# Shaping an antibody interface against Cas2

The target is the CRISPR-associated endoribonuclease Cas2 from Pseudomonadota, and the binder is an antibody Fv with a heavy and a light chain.

Target sequence: MQADEVRFMWLMVFFDLPTRTKPQRRRANRFRQFLKKDGYIMLQFSVYARVCRGQDAVDKHVRRVRTSLPKEGSVRTLQVTDRQYGRMELMLGIAPKTEEIGSSQMVLL

Starting design: VH: EVQLQQSGAELVRAGSSVKMSCKASGYDFDIFSMNWVKQRPGQGLEWIGYIRPHSSRTKYNEKFKGKTTLTVDKSSSTAYMQLRSLTSEDSAVYFCARQLLPGPLQILGYWGQGTTLTVSS VL: DIQMTQTTSSLSASLGDRVTISCRASQDILDYLNWYQQKPDGTVKLLIYYTSRLASGVPSRFSGSGSGTDYSLTISNLEQEDIATYFCQQADFQTATFGGGTKLEIK

Structure prediction before any mutation:
């Protein structure tokens, strides 16, 4: 009686895209907008995550990332379980706060 | 079905402490932050803070540091909020609210019914 | 500290109207903006999260938009059940801050 037993997973997308020139920054922003429109939430400027219902959804969204790749730079994907994702921790350094959401990439947009 | 059942109304004297509860069911209590929100009569919503059950780590609105203590009992899937040194300014409805999605963002997706606290002078 | 401002505290509109409620942040909040509805009986529910994403079960006549410091909630085709107070909320990884609320009445 496990009809509709669905494992929720999270698809994480990590990217490193060049942003030195205006065309590069526009392409990077277009990729970020694609991720937002495709249901991702920004965790850090170059790290996005979305919830996926089952492996088929993970596979679908990996294919959508593949077809939307920028022409330069690198993109990594990683699926994790809902439980692994939920235990994510924000850790700040011993010195003054070092994580600034959006600071470097937002300046370039 | 996600449910948050809060403890009943409280009438307490100024200067004392009170501890209210929020019993959760229908989900993995360990991986979703529990938030607390204050609302004085006729006033807006005010975020108090959250607790992450798996680590018991807390984050407080600076206004409520020293006033509040958030705890959890994972075995009973219950979150607690203690308020100390009560004054009439603490008379309010207090909500617990679970974040919508696991992870770092405090989007308040599910709300308890509220606990009314009345502090007599 | 991030401050969230809803300059309109009360708003009256007619059934069927299109209503827009504004919310301004004291700094760029990077789309980490949510909207809540509080009914007259005190119950609160999430309407919109991450600027424009509709929460489950919320009618499509609700929508959210904005960026940077300026955000809005739009209700199209206003219905009687939309009598409520609407709160914006900034929520990032460490803090959450509500706006002061906008009370919507139907005349």
């Amino acid at each position: 009686m496990q009809a509709d037993e669905v494992r929720f997973m999270w698809l994480m997308v990590f990217f490193d895209l060049p942003t030195r020139t205006k065309p590069q920054r526009r392409r990077a922003n277009r990729f970020r907008q694609f991720l937002k429109k495709d249901g991702y939430i920004m965790l850090q400027f170059s790290v996005y995550a979305r919830v996926c219902r089952g492996q088929d959804a993970v596979d679908k969204h990996v294919r959508r990332v593949r077809t939307s790749l920028p022409k330069e730079g690198s993109v990594r994907t990683l699926q994790v379980t809902d439980r692994q994702y939920g235990r994510m921790e924000l850790m700040l350094g011993i010195a003054p706060k070092t994580e600034e959401i959006g600071s470097s990439q937002m300046v370039l947009l | 079905e996600v449910q948050l059942q809060q403890s009943g109304a409280e009438l307490v004297r100024a200067g004392s402490s009170v501890k209210m509860s929020c019993k959760a069911s229908g989900y993995d209590f360990d991986i979703f932050s529990m938030n607390w929100v204050k609302q004085r009569p006729g006033q807006g919503l005010e975020w108090i803070g959250y607790i992450r059950p798996h680590s018991s780590r807390t984050k407080y609105n600076e206004k409520f540091k020293g006033k509040t203590t958030l705890t959890v009992d994972k075995s009973s899937s219950t979150a607690y909020m203690q308020l100390r040194s009560l004054t009439s300014e603490d008379s309010a409805v207090y909500f617990c609210a679970r974040q919508l999605l696991p992870g770092p963002l405090q989007i308040l997706g599910y709300w308890g019914q509220g606990t009314t606290l009345t502090v007599s002078s | 500290d991030i401050q969230m401002t809803q300059t309109t505290s009360s708003l009256s509109a007619s059934l069927g109207d299109r209503v827009t409620i504004s919310c301004r942040a004291s700094q760029d909040i990077l789309d980490y903006l949510n909207w809540y509805q509080q009914k007259p009986d005190g119950t609160v529910k999430l309407l919109i999260y991450y600027t424009s994403r509709l929460a489950s079960g919320v009618p499509s006549r609700f929508s959210g938009s904005g960026s940077g410091t300026d955000y809005s909630l739009t209700i199209s085709n206003l219905e009687q059940e939309d009598i409520a107070t609407y709160f914006c909320q900034q929520a990032d990884f460490q803090t959450a801050t509500f706006g002061g609320g906008t009370k919507l009445e139907i005349k």

The site on Cas2 combines largely hydrophobic strand residues (W10, I41, M42, L43), charged helix residues (K36, D82, R83, R87) and neighbouring loops. Binder residues are marked heavy or light, and numbering runs sequentially along each chain, without an antibody scheme.

All structures and changes in binding here are computed, and none has been checked by measurement. Each step makes its swaps on the template, the best design so far.

## Step 1

Q: Heavy S55 in CDR-H2 only grazes target E89, and heavy G103 in CDR-H3 brushes target Y85 and G86. What does heavy S55V + heavy G103A do?

A: It brings a large predicted loss, and the binder can no longer be placed reliably. Such light contacts do not explain this, though glycine may permit a loop shape that other residues disfavour.

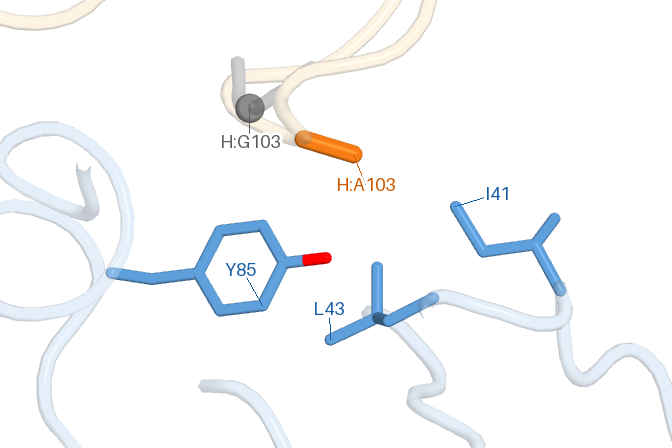
Heavy G103A near target I41, L43 and Y85, with close-ups showing the old side chain in gray, the new in orange and target residues in blue. The close-ups each come from a single predicted structure, whose polar contacts are dashed; the text goes by what most predictions agree on, which may be fewer bonds.

## Step 2

Q: Heavy P102 in CDR-H3 rests against target W10 and Y85, and light L30 in CDR-L1 against target M42 and M106. How does heavy P102A + light L30F fare?

A: It is predicted to bind worse. The pose shifts: heavy A102 meets target D82 and hydrogen-bonds to it through the backbone, while light F30 meets target I101. Heavy D30 loses its salt bridges, and new ones elsewhere apparently do not compensate.

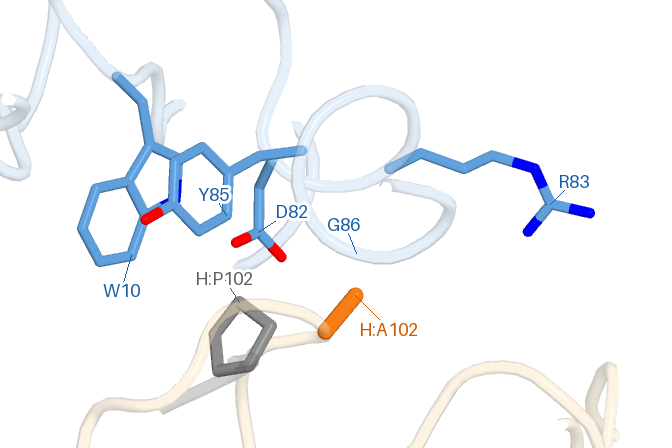
Heavy P102A among target W10, D82 and Y85.

## Step 3

Q: Light R53 in CDR-L2 hydrogen-bonds to the target backbone at K36, G39 and Y40, while heavy P102 lies against target W10 and Y85. What follows from heavy P102M + light R53Q?

A: The modelled interface deteriorates. In a different pose, heavy M102 contacts target D82 and R83, and light Q53 bonds to the target's own R53. The rigid proline, the long arginine or both probably help set the original orientation.

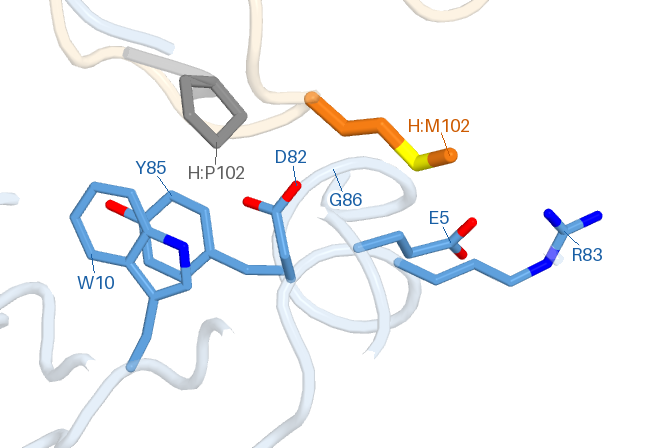
Heavy P102M with target W10, D82, R83 and Y85.

## Step 4

Q: Heavy D30 in CDR-H1 forms salt bridges with target R83 and R87, and heavy G103 skims target Y85 and G86. What about heavy D30L + heavy G103I?

A: The pair is expected to hurt badly, and no dependable pose emerges. Leucine cannot pair with arginine's charge, and branched isoleucine may strain the loop. Either could be responsible.

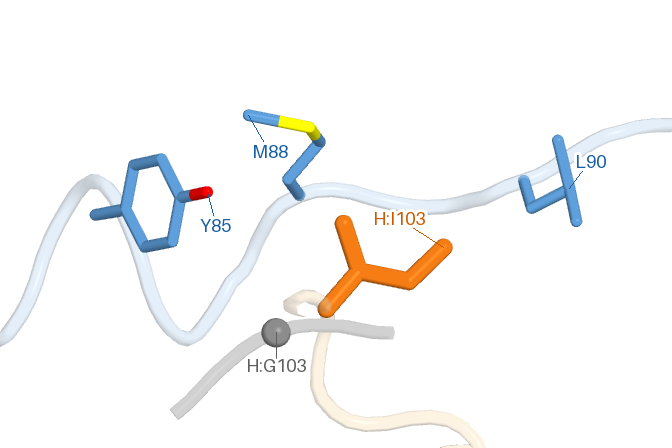
Heavy G103I beside target Y85, M88 and L90.

## Step 5

Q: Heavy H54 in CDR-H2 leans on target R87 and hydrogen-bonds to E89, while heavy L101 in CDR-H3 contacts target W10. Where does heavy H54G + heavy L101Y lead?

A: It leads to a large predicted loss, with the binder's position uncertain. Glycine gives up the histidine's contacts and may loosen CDR-H2, but this step cannot separate that from the tyrosine's effect.

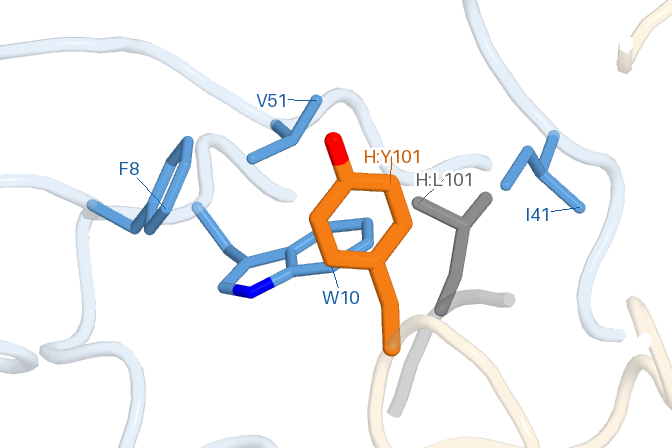
Heavy L101Y near target F8, W10, I41 and V51.

## Step 6

Q: Light D31 in CDR-L1 makes a salt bridge with target K36, and heavy P102 sits against target W10 and Y85. How does heavy P102L + light D31E compare?

A: It is predicted to bind far worse, with no settled pose. Glutamate keeps the charge but changes its reach. Alanine, methionine and leucine at heavy 102 have each accompanied a loss, suggesting that the proline ring matters, although none is tested alone.

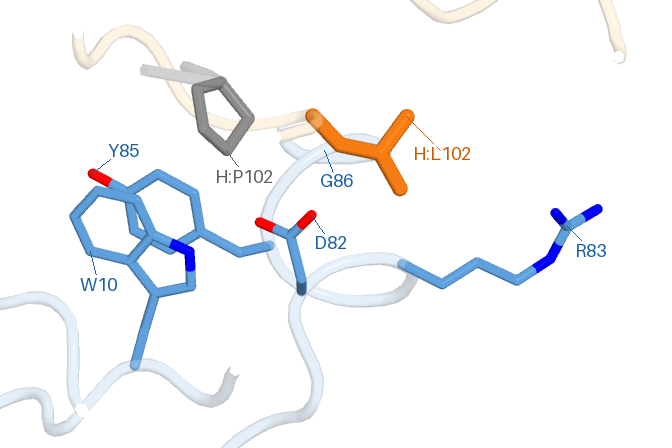
Heavy P102L among target W10, D82 and Y85.

## Step 7

Q: Heavy I107 in CDR-H3 has no lasting contact with Cas2, and light D28 in CDR-L1 just brushes target M106. What does heavy I107W + light D28N do?

A: The modelled interface improves, and this becomes the template. Heavy W107 reaches target I41, while light N28 holds no stable contact. Heavy P104 moves from target L43 to M88, and light Y50 adds contact with target K36. The broad indole covering a hydrophobic side chain is the likelier cause, though removing the aspartate's charge may contribute.

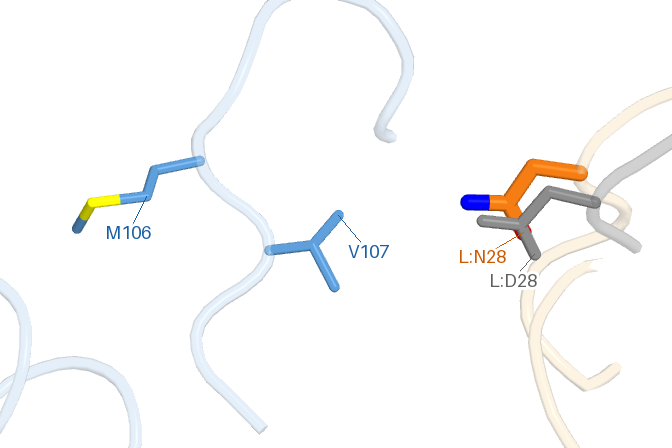
Light D28N near target M106 and V107.

## Step 8

Q: Light Y50 in CDR-L2 lies against target K36 and I41 and hydrogen-bonds to the M42 backbone. Heavy H54 touches target R87. What comes of heavy H54T + light Y50I?

A: Predicted binding falls sharply, and the pose is unresolved. Both swaps replace flat rings with shorter, branched side chains that probably cannot span the same gaps, and isoleucine has no hydroxyl to offer.

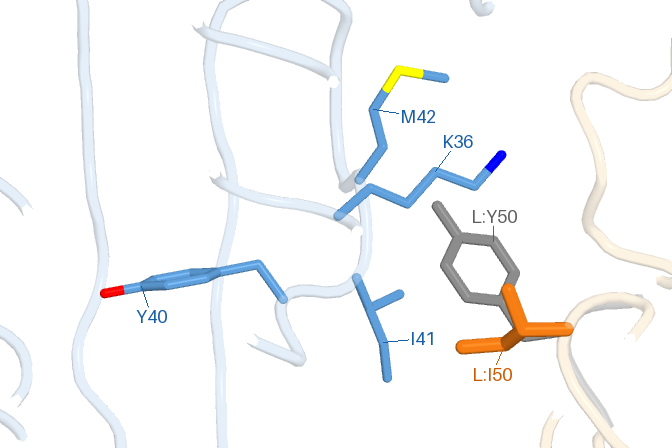
Light Y50I, overlaid on the template's pose, with target K36, I41 and M42.

## Step 9

Q: Heavy R57 in CDR-H2 pairs with the charge of target E89, and light Y32 in CDR-L1 hydrogen-bonds to the target's M42 backbone. How does heavy R57N + light Y32F fare?

A: It is expected to hurt greatly, leaving no trustworthy placement. One swap removes a charge and the other a hydroxyl, so at least one of these polar links probably matters.

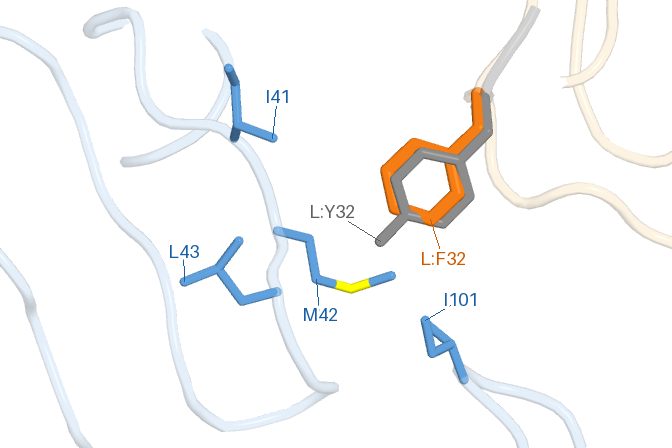
Light Y32F, overlaid on the template's pose, near target M42, L43 and I101.

## Step 10

Q: Light N28 has no regular partner on Cas2, while light R53 bonds to the target backbone at K36, G39 and Y40. What about light N28H + light R53G?

A: The predicted loss is large, and the binder finds no clear position. Glycine has nothing to replace arginine's side-chain hydrogen bonds. Together with step 3, this points to light R53 as a likely anchor.

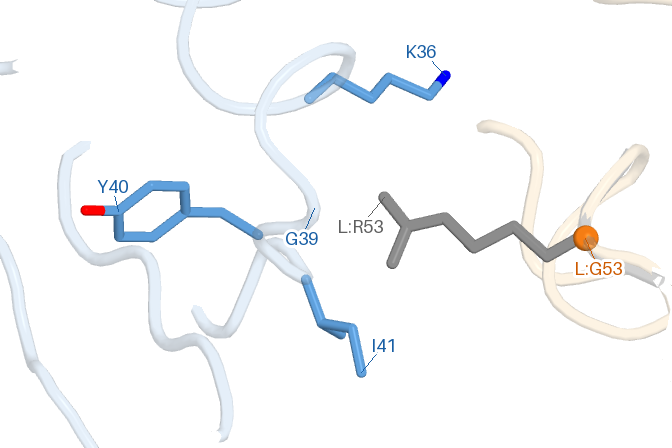
Light R53G, overlaid on the template's pose, beside target K36, G39 and Y40.

## Step 11

Q: Heavy I31 in CDR-H1 rests on target D82 and R83, and heavy L105 in CDR-H3 grazes target I41. What follows from heavy I31L + heavy L105T?

A: The modelled interface deteriorates sharply. Heavy L31 keeps the same partners, but heavy T105 has no consistent contact. Elsewhere, heavy D30 loses target R87, heavy P102 loses target Y85 and light Y50 loses target K36. Modest changes in shape or polarity may therefore unsettle several loops.

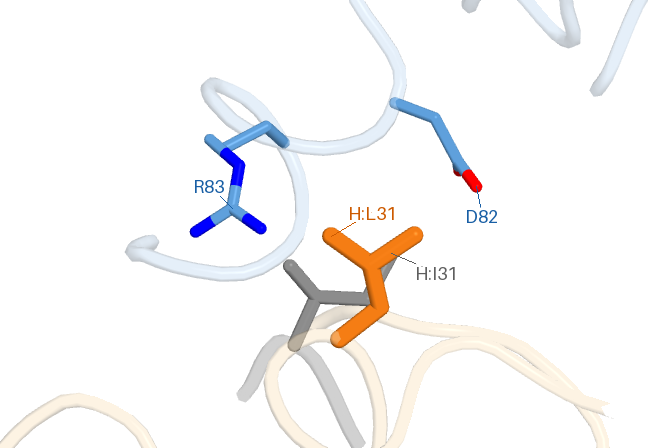
Heavy I31L with target D82 and R83.

## Step 12

Q: Heavy L101 contacts target W10, and heavy G103 lightly meets target Y85 and G86. Where does heavy L101I + heavy G103R lead?

A: The design is predicted to bind far worse and cannot be placed with confidence. Isoleucine branches closer to the backbone, and arginine brings bulk and charge to a mostly hydrophobic patch. Either might distort CDR-H3.

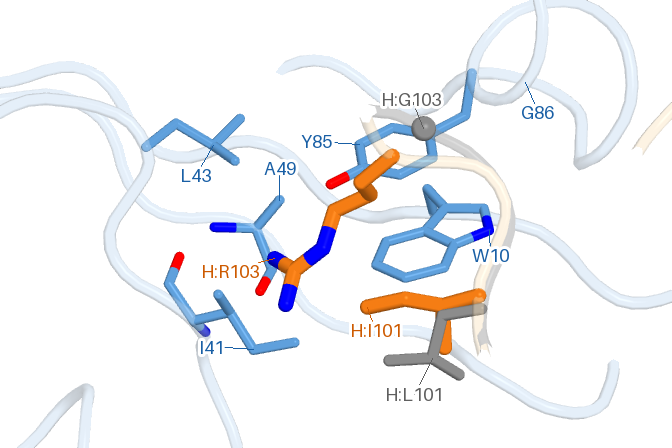
Heavy L101I + heavy G103R, overlaid on the template's pose, among target W10, I41, L43 and Y85.

## Step 13

Q: Heavy D30 pairs with target R83 and R87, and light Y50 touches target K36 and I41 while bonding to the M42 backbone. What does heavy D30P + light Y50F do?

A: It gives a large predicted loss and an uncertain pose. Phenylalanine keeps the ring without the hydroxyl, while proline removes a charge and constrains CDR-H1. Lost polar bonds are a plausible cause.

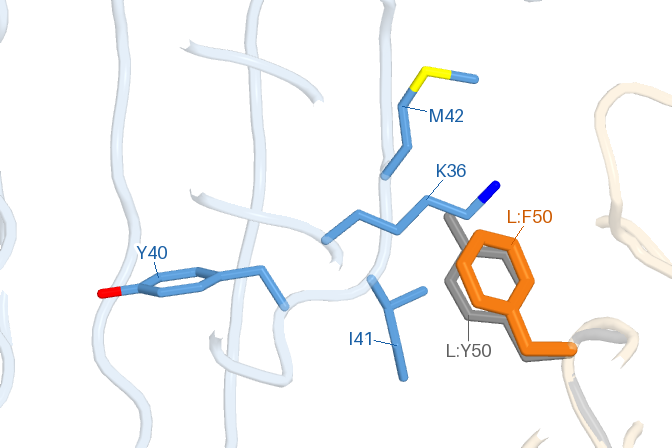
Light Y50F, overlaid on the template's pose, with target K36, I41 and M42.

## Step 14

Q: Heavy R52 in CDR-H2 hydrogen-bonds to the target backbone at G86 and M88, and heavy G103 skims target Y85 and G86. How does heavy R52G + heavy G103N compare?

A: It is predicted to bind worse. Heavy G52 loses hold of Cas2 and heavy P104 leaves target M88, although heavy N103 settles against target Y85 and light Y32 against target M42. A side chain can thus fit at heavy 103, and the missing arginine bonds may explain the loss.

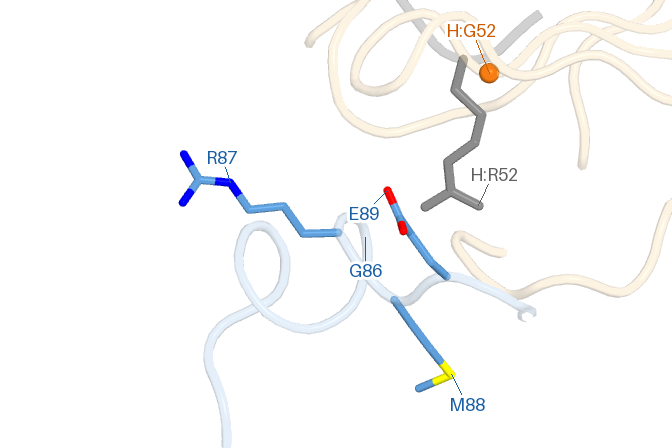
Heavy R52G beside target G86, R87, M88 and E89.

## Step 15

Q: Heavy D28 in CDR-H1 forms a salt bridge with target R83, and heavy L101 leans on target W10. What comes of heavy D28I + heavy L101K?

A: These swaps are expected to hurt severely, and no reliable pose remains. They remove a charge that has a partner and add one beside a hydrophobic surface, both plausibly costly.

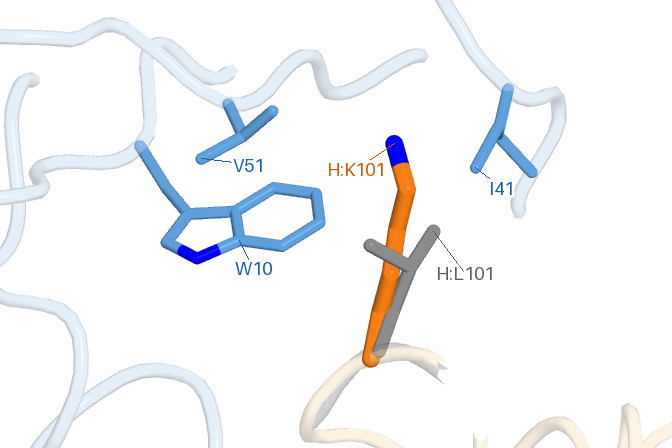
Heavy L101K, overlaid on the template's pose, near target W10, I41 and V51.

## Step 16

Q: Heavy W107 covers target I41, and light L30 nestles against target M42, F45 and G102. What about heavy W107Y + light L30Q?

A: The modelled interface deteriorates greatly. Heavy Y107 only grazes target I41, and light Q30 makes no lasting contact. The smaller ring and the polar amide both appear to give up hydrophobic burial.

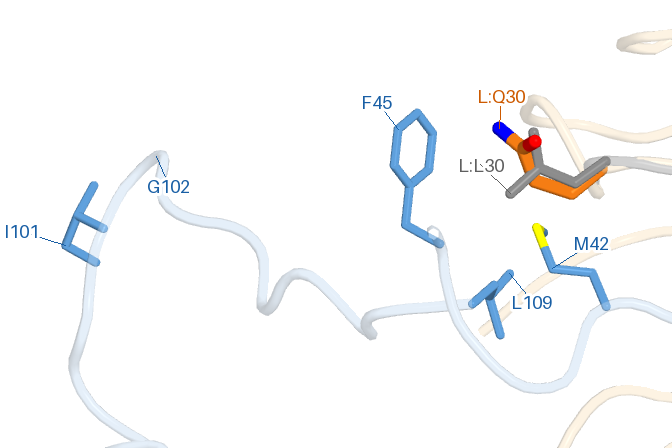
Light L30Q among target M42, F45, I101 and G102.

## Step 17

Q: In CDR-H3, heavy L101 touches target W10 and heavy P104 touches target M88. How does heavy L101Y + heavy P104L fare?

A: It brings a large predicted gain and becomes the template. Heavy Y101 spans target W10, I41 and V51, heavy L104 lies along target M88, E89 and L90, and heavy P102 adds target D82 and G86. The larger side chains probably fill this surface more completely. Heavy L101Y also appears in step 5, so that loss may reflect heavy H54G, or the tyrosine may need its new neighbours.

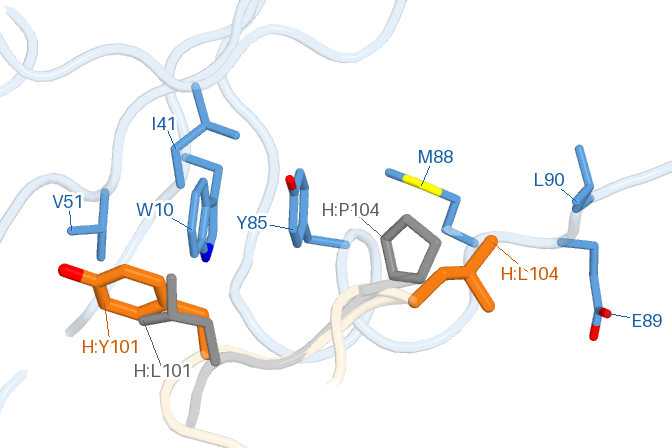
Heavy L101Y + heavy P104L with target W10, I41, V51, M88, E89 and L90.

## What Cas2 asks of a binder

The best design carries heavy L101Y + heavy P104L + heavy I107W + light D28N and is predicted to bind far better than the start.

Final design: VH: EVQLQQSGAELVRAGSSVKMSCKASGYDFDIFSMNWVKQRPGQGLEWIGYIRPHSSRTKYNEKFKGKTTLTVDKSSSTAYMQLRSLTSEDSAVYFCARQLYPGLLQWLGYWGQGTTLTVSS VL: DIQMTQTTSSLSASLGDRVTISCRASQNILDYLNWYQQKPDGTVKLLIYYTSRLASGVPSRFSGSGSGTDYSLTISNLEQEDIATYFCQQADFQTATFGGGTKLEIK

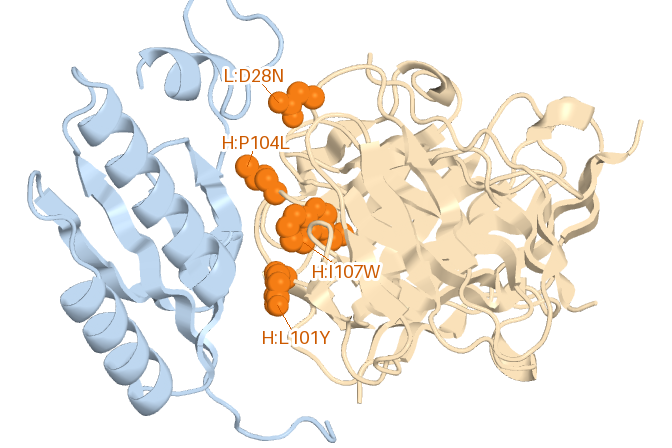
The whole final complex, with the target pale blue, the binder pale orange and side chains that differ from the start as orange spheres.

The predictions favour large hydrophobic or aromatic side chains in CDR-H3: heavy Y101 over target W10, I41 and V51, heavy L104 along target M88 to L90, and heavy W107 on target I41. They also favour keeping heavy P102 against target W10 and Y85, glycine at heavy 103, and leucine at light 30 beside target M42.

Around this core, they favour complementary charges: heavy D28 for target R83, heavy R52 and R57 for target E89, and light D31 for target K36. Exposed target backbone suits hydrogen-bonding side chains, with light Y32 and Y50 at M42, light R53 at K36, G39 and Y40, and heavy R52 at G86 and M88.

Because every swap comes paired, each position's role is an inference. On that evidence, the predictions argue against stripping these arginines, aspartates or tyrosine hydroxyls, shrinking heavy H54, replacing heavy P102 or G103, and putting positive charge at heavy 101 or 103.